# Mutating a helical minibinder against HslJ

The starting design is a 90-residue minibinder that lays its third and fourth helices across the strands and a long loop of heat shock protein HslJ from Atopomonas. The structures and the direction of every binding change come from computation, and none has been checked by measurement.

Target sequence: MTFRPWLSLLITGALLAGCAQQPSAPSLAIGTEWKAESIDSLPLVDRSHLSFTLHEEGRAVGTAGCNRWFAPYTVEGDKLTLGPVGSTMMACSEALMEQEQRYLKALQGVTHWQLVNSDTLELKGSHTLRLVKAP

Starting binder: SLREEMERLLRELRERVAEMSYDELADALREIARRAGIDDPRILRMLEEHLEKQRKVWEAMEARGGSPGMARDKLDVLADNVRYGFELNQ

Backbone model:
Amino acid sequence: MTFRPWLSLLITGALLAGCAQQPSAPSLAIGTEWKAESIDSLPLVDRSHLSFTLHEEGRAVGTAGCNRWFAPYTVEGDKLTLGPVGSTMMACSEALMEQEQRYLKALQGVTHWQLVNSDTLELKGSHTLRLVKAP
Amino acid sequence: SLREEMERLLRELRERVAEMSYDELADALREIARRAGIDDPRILRMLEEHLEKQRKVWEAMEARGGSPGMARDKLDVLADNVRYGFELNQ
Repeated sequence: MTFRPWLSLLITGALLAGCAQQPSAPSLAIGTEWKAESIDSLPLVDRSHLSFTLHEEGRAVGTAGCNRWFAPYTVEGDKLTLGPVGSTMMACSEALMEQEQRYLKALQGVTHWQLVNSDTLELKGSHTLRLVKAP
Repeated sequence: SLREEMERLLRELRERVAEMSYDELADALREIARRAGIDDPRILRMLEEHLEKQRKVWEAMEARGGSPGMARDKLDVLADNVRYGFELNQ
């Protein structure tokens, strides 16, 4: 009875799992304050301050020119959504109130985020917000 | 002054807000408004309507888990509304 030990089929095809390793995707940093420069490519009211910051525990906060706002958020990859927005109730000039409404509406319609570069963020959805890192 | 009393009470509330339910926080803010001398019925109604609108946002954030920092940030918004009501009542 002749049994030859089956010598090793050499697996020349090393399908190493490491070949598909991707660098880590960019992320939207917690604690970075972003200042809006435009809403749908339109300029802002002079000297107004519109901001956006993500905090831990799924909380987004900022200013909308006249009032402060906050909302729950979720981020998954390049997707971003905000829940119901809470804000203060101050009255300011008609121009600031109109801009604030546009900003908060744009935030509530956001579906995705994109870093255009290290200092420029776009929030995209039903509207587009372009923001820069606050100094 | 009434402003100084209001600010003191808001600071004290901030120190304990992390342990409060929304109902407890809203009641504390109503009491602070009363002690600050806010008595105009239109302003009081506006403050109440805003508290009710903010309940949904608060409940959504609580569903994600709370933290002391989140509770204090939420209070800061509501406290600014009480401050605004105070200025309107002047």

On helix 3, Val57, Met61 and Arg64 cover a nonpolar patch around the target's Phe70, Pro72 and Pro84. On helix 4, Val77 also meets target Phe70, while Asp73 and Asp80 form salt bridges with target Arg59 and Arg68, respectively. Along the target's loop, binder His50, Asn81 and Tyr84 hydrogen-bond to the backbone of Ser87, Met89 and Ala91, in that order. Each round mutates the baseline, meaning the best design so far.

## Round 1: Arg64→Ser, Asn81→Asp, Tyr84→Asp

With serine at 64 and aspartates at 81 and 84, the design is predicted to bind far worse. It has no reliable pose, so we can only reason from the old contacts. Aspartate lacks the hydrogen-bond donors of Asn81 and Tyr84, which probably loosens the hold on the target's loop, and serine may fall short of target Pro72.

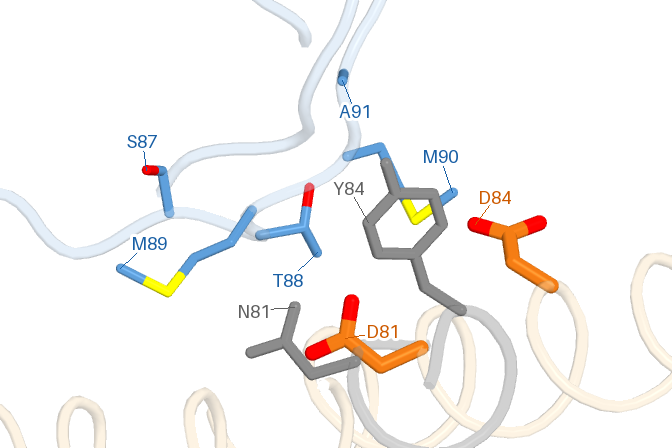
Asn81→Asp and Tyr84→Asp beside target Ser87 to Ala91, with old side chains gray, new ones orange and target residues blue. The close-ups each come from a single predicted structure, whose polar contacts are dashed; the text follows the consensus of the predictions, so the two can differ.

## Round 2: Ala60→Pro, Asp76→Trp, Tyr84→Leu

These three mutations are expected to make a much weaker binder, and its placement is uncertain. Ala60 has no lasting target contact, but proline there could distort helix 3. Trp76 adds bulk near target Arg68, and Leu84 cannot reproduce tyrosine's hydrogen bond to target Ala91.

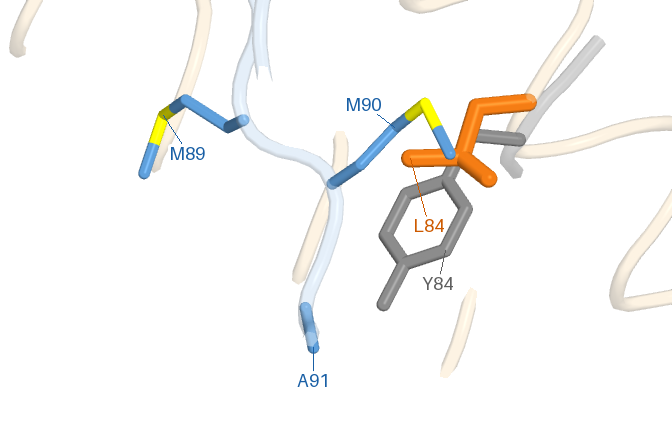
Tyr84→Leu with target Met89, Met90 and Ala91.

## Round 3: Gln54→Ala

Trimming Gln54 to alanine is predicted to make binding far worse. This glutamine only grazes target Phe70, Gly86 and Ser87, yet without it the binder finds no dependable pose. Such light contacts do not explain so large an effect.

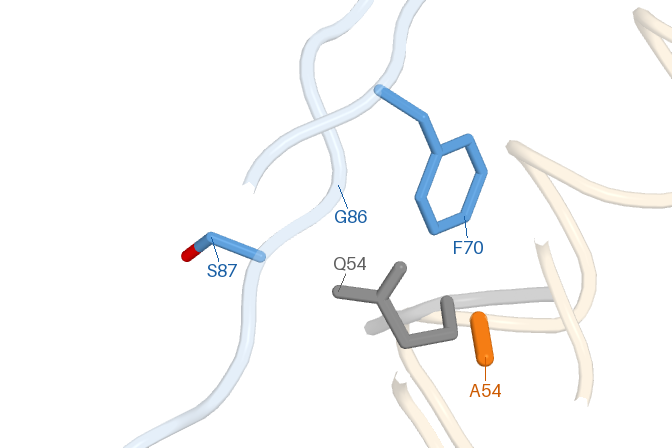
Gln54→Ala overlaid on the baseline pose, near target Phe70, Gly86 and Ser87.

## Round 4: His50→Asn, Gln54→Leu, Asn81→Gln

The variant with Asn50, Leu54 and Gln81 is predicted to bind much worse and cannot be placed reliably. Positions 50 and 81 stay polar, but hydrogen bonds to the target's backbone may not tolerate a change in reach. Losing the amide at 54 is another candidate.

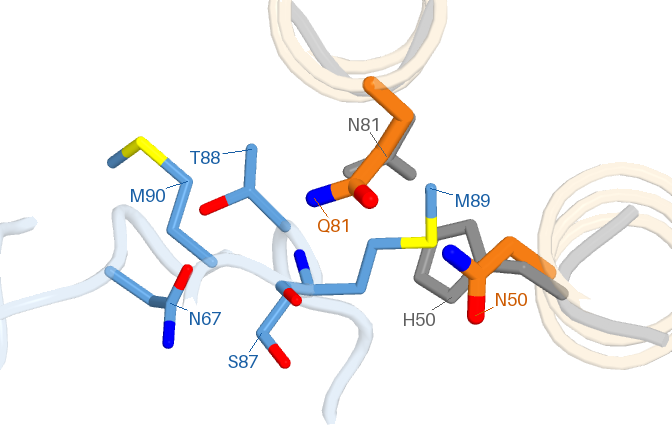
Asn81→Gln and His50→Asn on the baseline pose, with target Asn67 and Ser87 to Met90.

## Round 5: Gln54→His, Asn81→Tyr, Tyr84→Arg

A far weaker binder is expected from His54, Tyr81 and Arg84 together. No convincing complex emerges. Tyrosine may be too large for the space Asn81 occupies against target Thr88, although changes at 54 and 84 could matter as much.

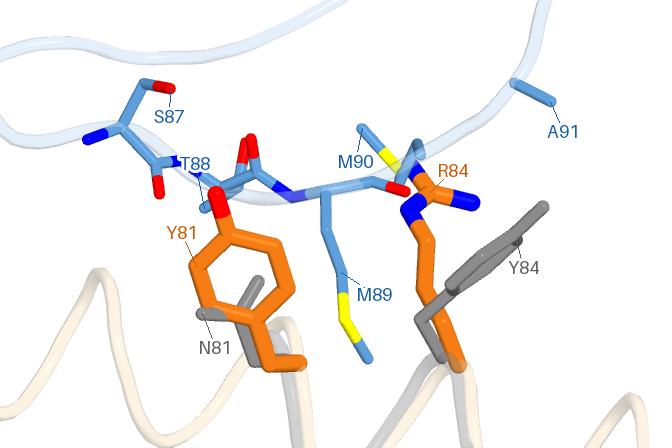
Asn81→Tyr and Tyr84→Arg on the baseline pose, along target Ser87 to Ala91.

## Round 6: Asp76→Tyr, Asp80→Lys, Tyr84→His

Introducing Tyr76, Lys80 and His84 gives a design predicted to bind far worse, with its pose unresolved. Two negative charges disappear near target Arg68, and a positive one replaces its salt-bridge partner. Repulsion is plausible, but cannot be separated from the loss of Tyr84.

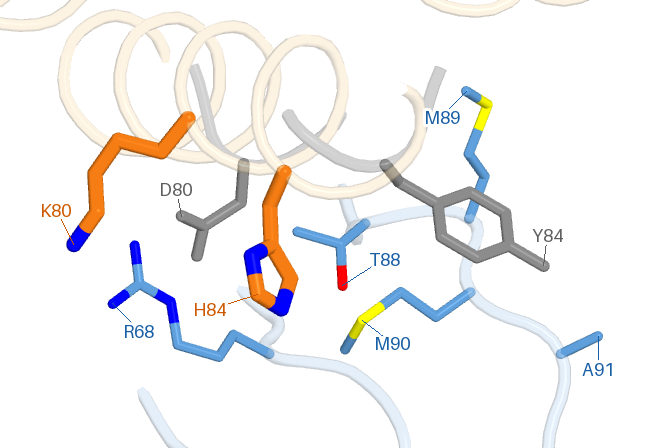
Tyr84→His and Asp80→Lys on the baseline pose, with target Arg68 and Thr88 to Ala91.

## Round 7: His50→Met, Gln54→Ala, Tyr84→Trp

This combination is expected to be a much weaker binder, and it yields no trustworthy structure. Methionine cannot replace His50's hydrogen bond to target Ser87. Since Gln54→Ala is already very costly alone, we learn little about its companions.

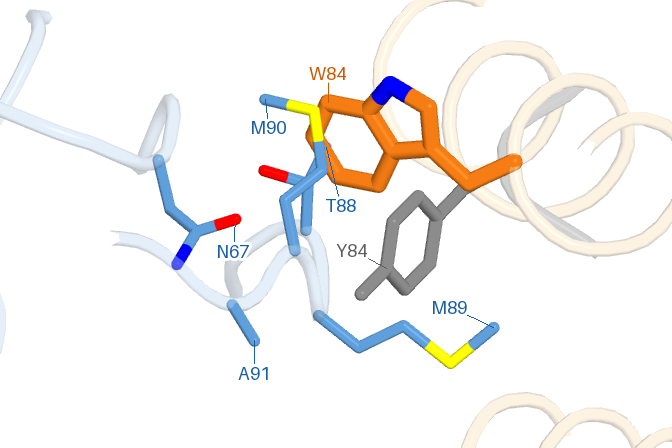
Tyr84→Trp on the baseline pose, near target Asn67 and Thr88 to Ala91.

## Round 8: Val57→Ile, Ser67→Arg, Asn81→Thr

With Ile57, Arg67 and Thr81, binding is predicted to be far worse, and the docking is unclear. Ser67, in a binder loop, hydrogen-bonds to target Glu57; arginine offers a complementary charge but may not fit. Threonine at 81 may be too short to reach the backbone of target Met89.

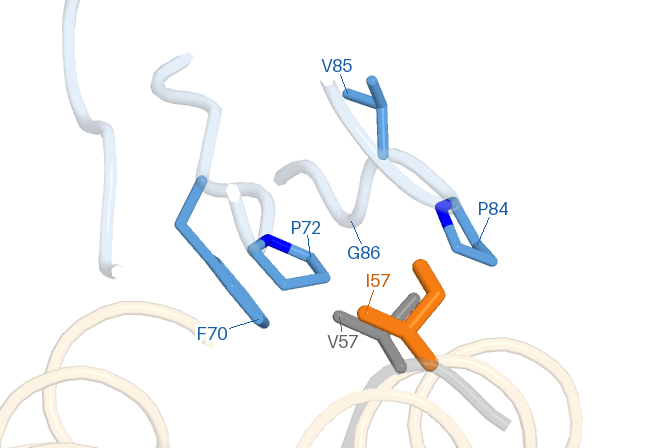
Val57→Ile on the baseline pose, among target Phe70, Pro72 and Pro84 to Gly86.

## Round 9: Leu47→Ile, Gly69→Asp, Tyr84→Phe

The design carrying Ile47, Asp69 and Phe84 is predicted to bind much worse and has no well-defined pose. Phenylalanine keeps the ring that lies on target Met90 but drops the hydroxyl available to target Ala91. Leu47 makes no persistent contact and Gly69 only brushes target Arg59, so their roles are unclear. The starting design is still the baseline.

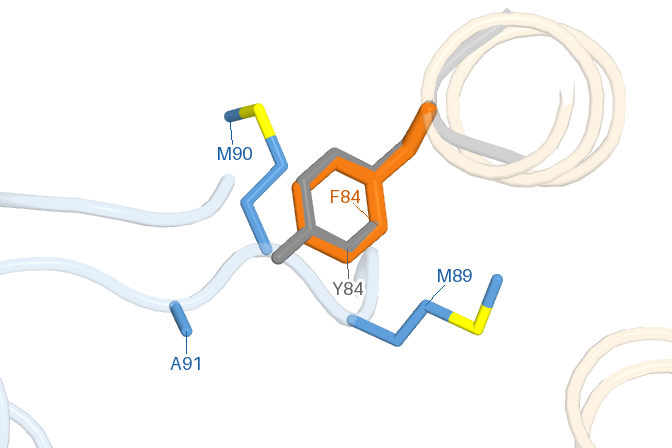
Tyr84→Phe on the baseline pose, beside target Met89, Met90 and Ala91.

## Round 10: Val57→Ile, Arg64→Trp, Asp73→Trp

Isoleucine at 57 with tryptophans at 64 and 73 is predicted to bind better, and all three enter the baseline. Where Arg64 touches only target Pro72, Trp64 spreads over the target's Pro72, Tyr73, Thr74, Leu82, Gly83 and Pro84. A broad, flat indole is well suited to covering proline rings and neighbouring backbone.

Ile57 keeps target Gly86 and exchanges Phe70 and Pro84 for Val85. Trp73 rests on target Arg59 and Phe70 but gives up the salt bridge. This round alone cannot tell us which mutation helps.

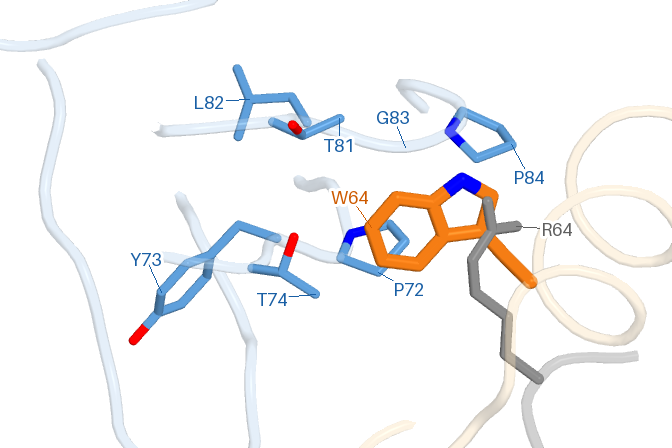
Arg64→Trp with the old binder laid onto the new pose, against target Pro72 to Thr74 and Thr81 to Pro84.

## Round 11: Lys53→Asn, Asp76→Glu, Val77→Gln

Asn53, Glu76 and Gln77 are expected to give a far weaker binder, one that cannot be positioned with confidence. In the baseline, Val77 nestles against target Phe70, Ser87 and Thr88, where a longer, polar side chain probably fits poorly. Shortening Lys53 may also cost its contact with target Met89.

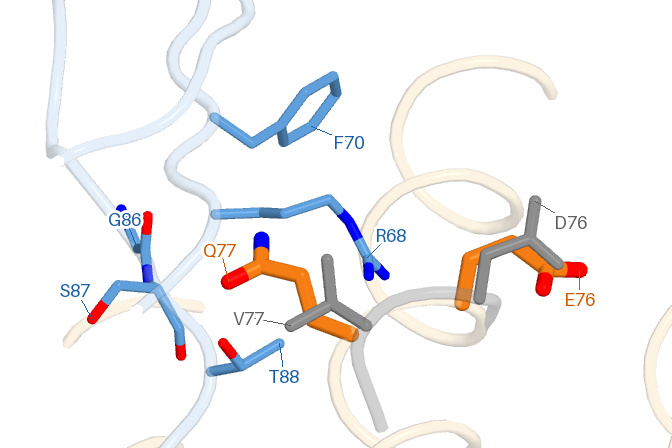
Val77→Gln and Asp76→Glu near target Arg68, Phe70 and Gly86 to Thr88.

## Round 12: Tyr84→Met

Replacing Tyr84 alone with methionine gives a design predicted to bind worse. Methionine keeps no steady hold on the target, losing both the packing against Met90 and the hydrogen bond to Ala91. Binder His50 also loses its bond to target Ser87, which suggests that the tyrosine helps seat the binder along the whole loop.

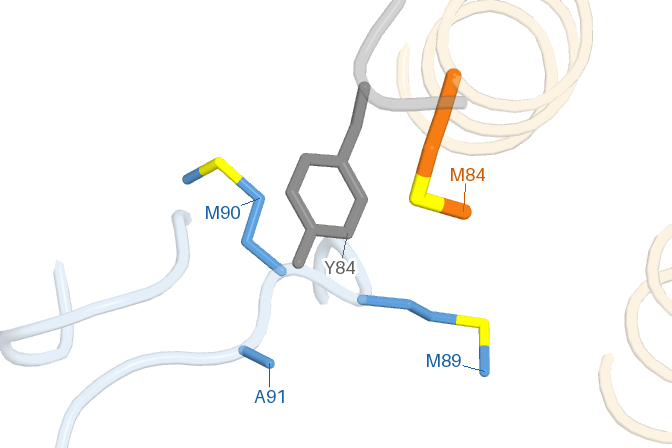
Tyr84→Met beside target Met89, Met90 and Ala91.

## Round 13: Trp73→Asp

With Trp73 returned to aspartate, the design is predicted to bind far better and becomes the baseline. Asp73 still touches target Arg59 and Phe70, and it recovers the salt bridge to that arginine. The backbone of binder Gly69 gains hydrogen bonds to target Glu57 and Arg59, and Ile57 picks up target Pro84. Charge pairing appears to matter more here than bulk, so round 10 probably improved despite Trp73.

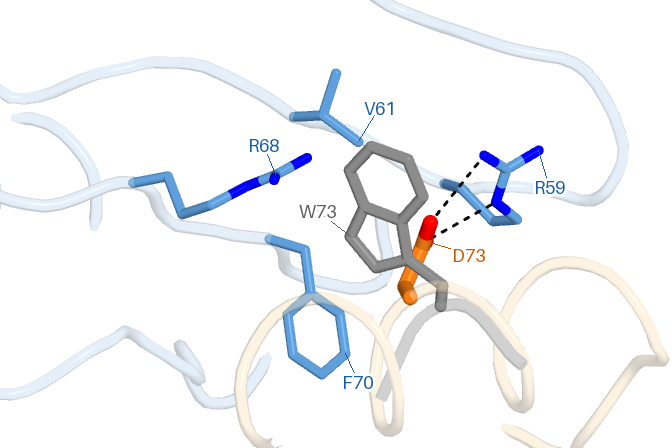
Trp73→Asp with target Arg59, Val61, Arg68 and Phe70.

## Round 14: Trp64→Arg

Returning Trp64 to arginine is expected to make a much weaker binder. The indole's wide footprint shrinks to target Pro72 alone, and binder Met70 and Asp73 both lose touch with target Phe70. This single mutation isolates the value of Trp64, which stays in the baseline.

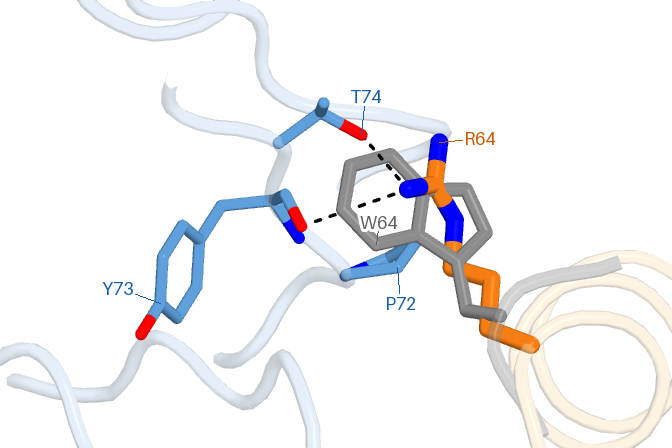
Trp64→Arg with the old binder laid onto the new pose, beside target Pro72, Tyr73 and Thr74.

## Round 15: Ile57→Val, Met61→Ile, Lys74→Met

The combination of Val57, Ile61 and Met74 is predicted to bind better and is carried forward. Their partners hardly change: Val57 keeps target Pro84 and Val85 while releasing Gly86, Ile61 keeps target Phe70, Pro72 and Pro84, and Met74 meets target Phe70 as the lysine did. An uncharged side chain may suit that ring better, but the contacts do not settle the cause.

Elsewhere, binder Met46 reaches target Met89, Ser67 moves its hydrogen bond to the backbone of target Glu57, and binder Gly69 loses its backbone bonds.

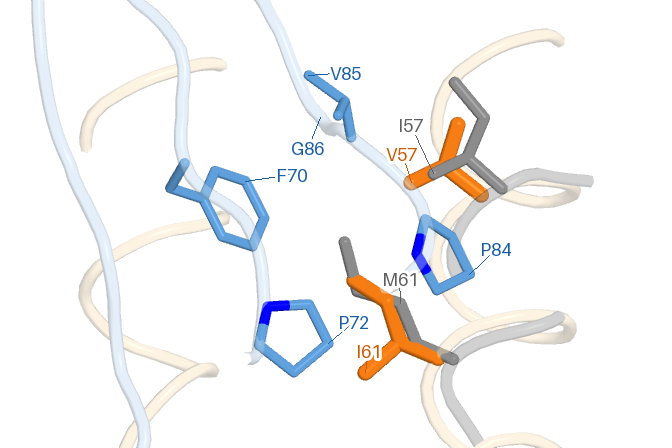
Met61→Ile and Ile57→Val among target Phe70, Pro72 and Pro84 to Gly86.

## Round 16: Val57→Pro, Met74→Pro, Tyr84→Trp

Prolines at 57 and 74 with tryptophan at 84 are predicted to make binding far worse. Each new residue actually touches more of the target, but Trp84 lacks the hydrogen bond to target Ala91, and binder Ile61 and Trp64 both leave target Pro84. Proline has no backbone NH, so one in each binding helix probably brings strain that extra contact cannot repay.

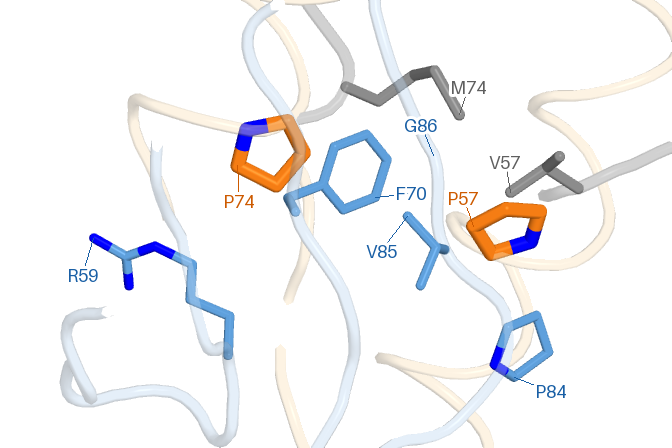
Val57→Pro and Met74→Pro near target Arg59, Phe70 and Pro84 to Gly86.

## Round 17: Gln54→Arg

Arginine in place of Gln54 is expected to give a weaker binder. In this baseline, Gln54 hydrogen-bonds to the backbone of target Ser87; arginine keeps that bond and adds one to the serine's side chain. However, binder Met46 loses target Met89, Val57 loses target Val85, and the bonds to target Glu57 rearrange. Accommodating the longer side chain may cost more than the new bond returns.

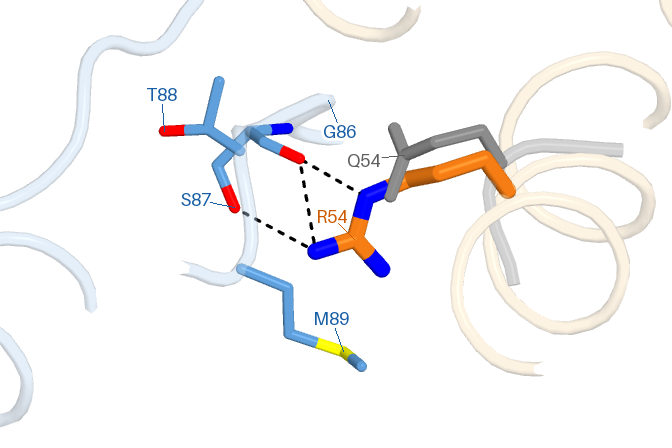
Gln54→Arg beside target Gly86 to Met89.

## The final design and what HslJ wants

The best design is the one from round 15, predicted to bind far better than the start, with a confidently modelled interface. Its net mutations are Met61→Ile, Arg64→Trp and Lys74→Met.

Final binder: SLREEMERLLRELRERVAEMSYDELADALREIARRAGIDDPRILRMLEEHLEKQRKVWEAIEAWGGSPGMARDMLDVLADNVRYGFELNQ

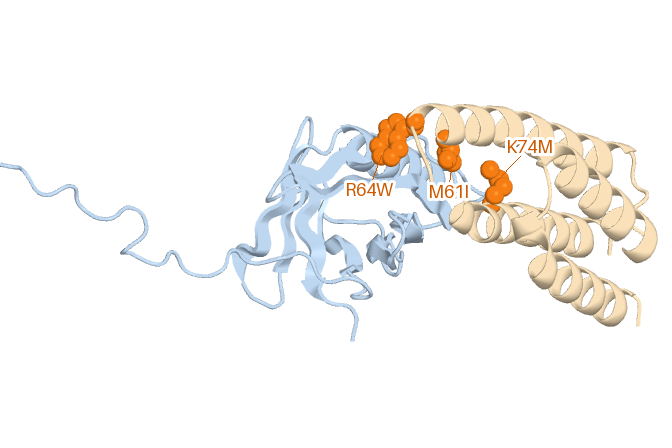
The whole final complex, with the target pale blue, the binder pale orange and side chains that differ from the start as orange spheres.

The predictions favor nonpolar cover over the target's Phe70, Pro72 and Pro84. Tryptophan at binder position 64 has the clearest support, with Val57, Ile61, Met70, Met74 and Val77 completing the surface, though none of those is tested alone. Opposite the target's arginines they favor acids: Asp73 for Arg59 and, on less direct evidence, Asp80 for Arg68.

Along the target's loop from Ser87 to Ala91, they favor side chains of the right length to hydrogen-bond to the backbone. Single mutations support binder Gln54 and Tyr84, while His50 and Asn81 are changed only in combinations, all unfavorable.

The predictions argue against trading the Arg59 salt bridge for bulk, against shortening or lengthening binder Gln54, against replacing its Tyr84 and, more tentatively, against prolines in the binding helices. Added contacts alone are no assurance of better predicted binding.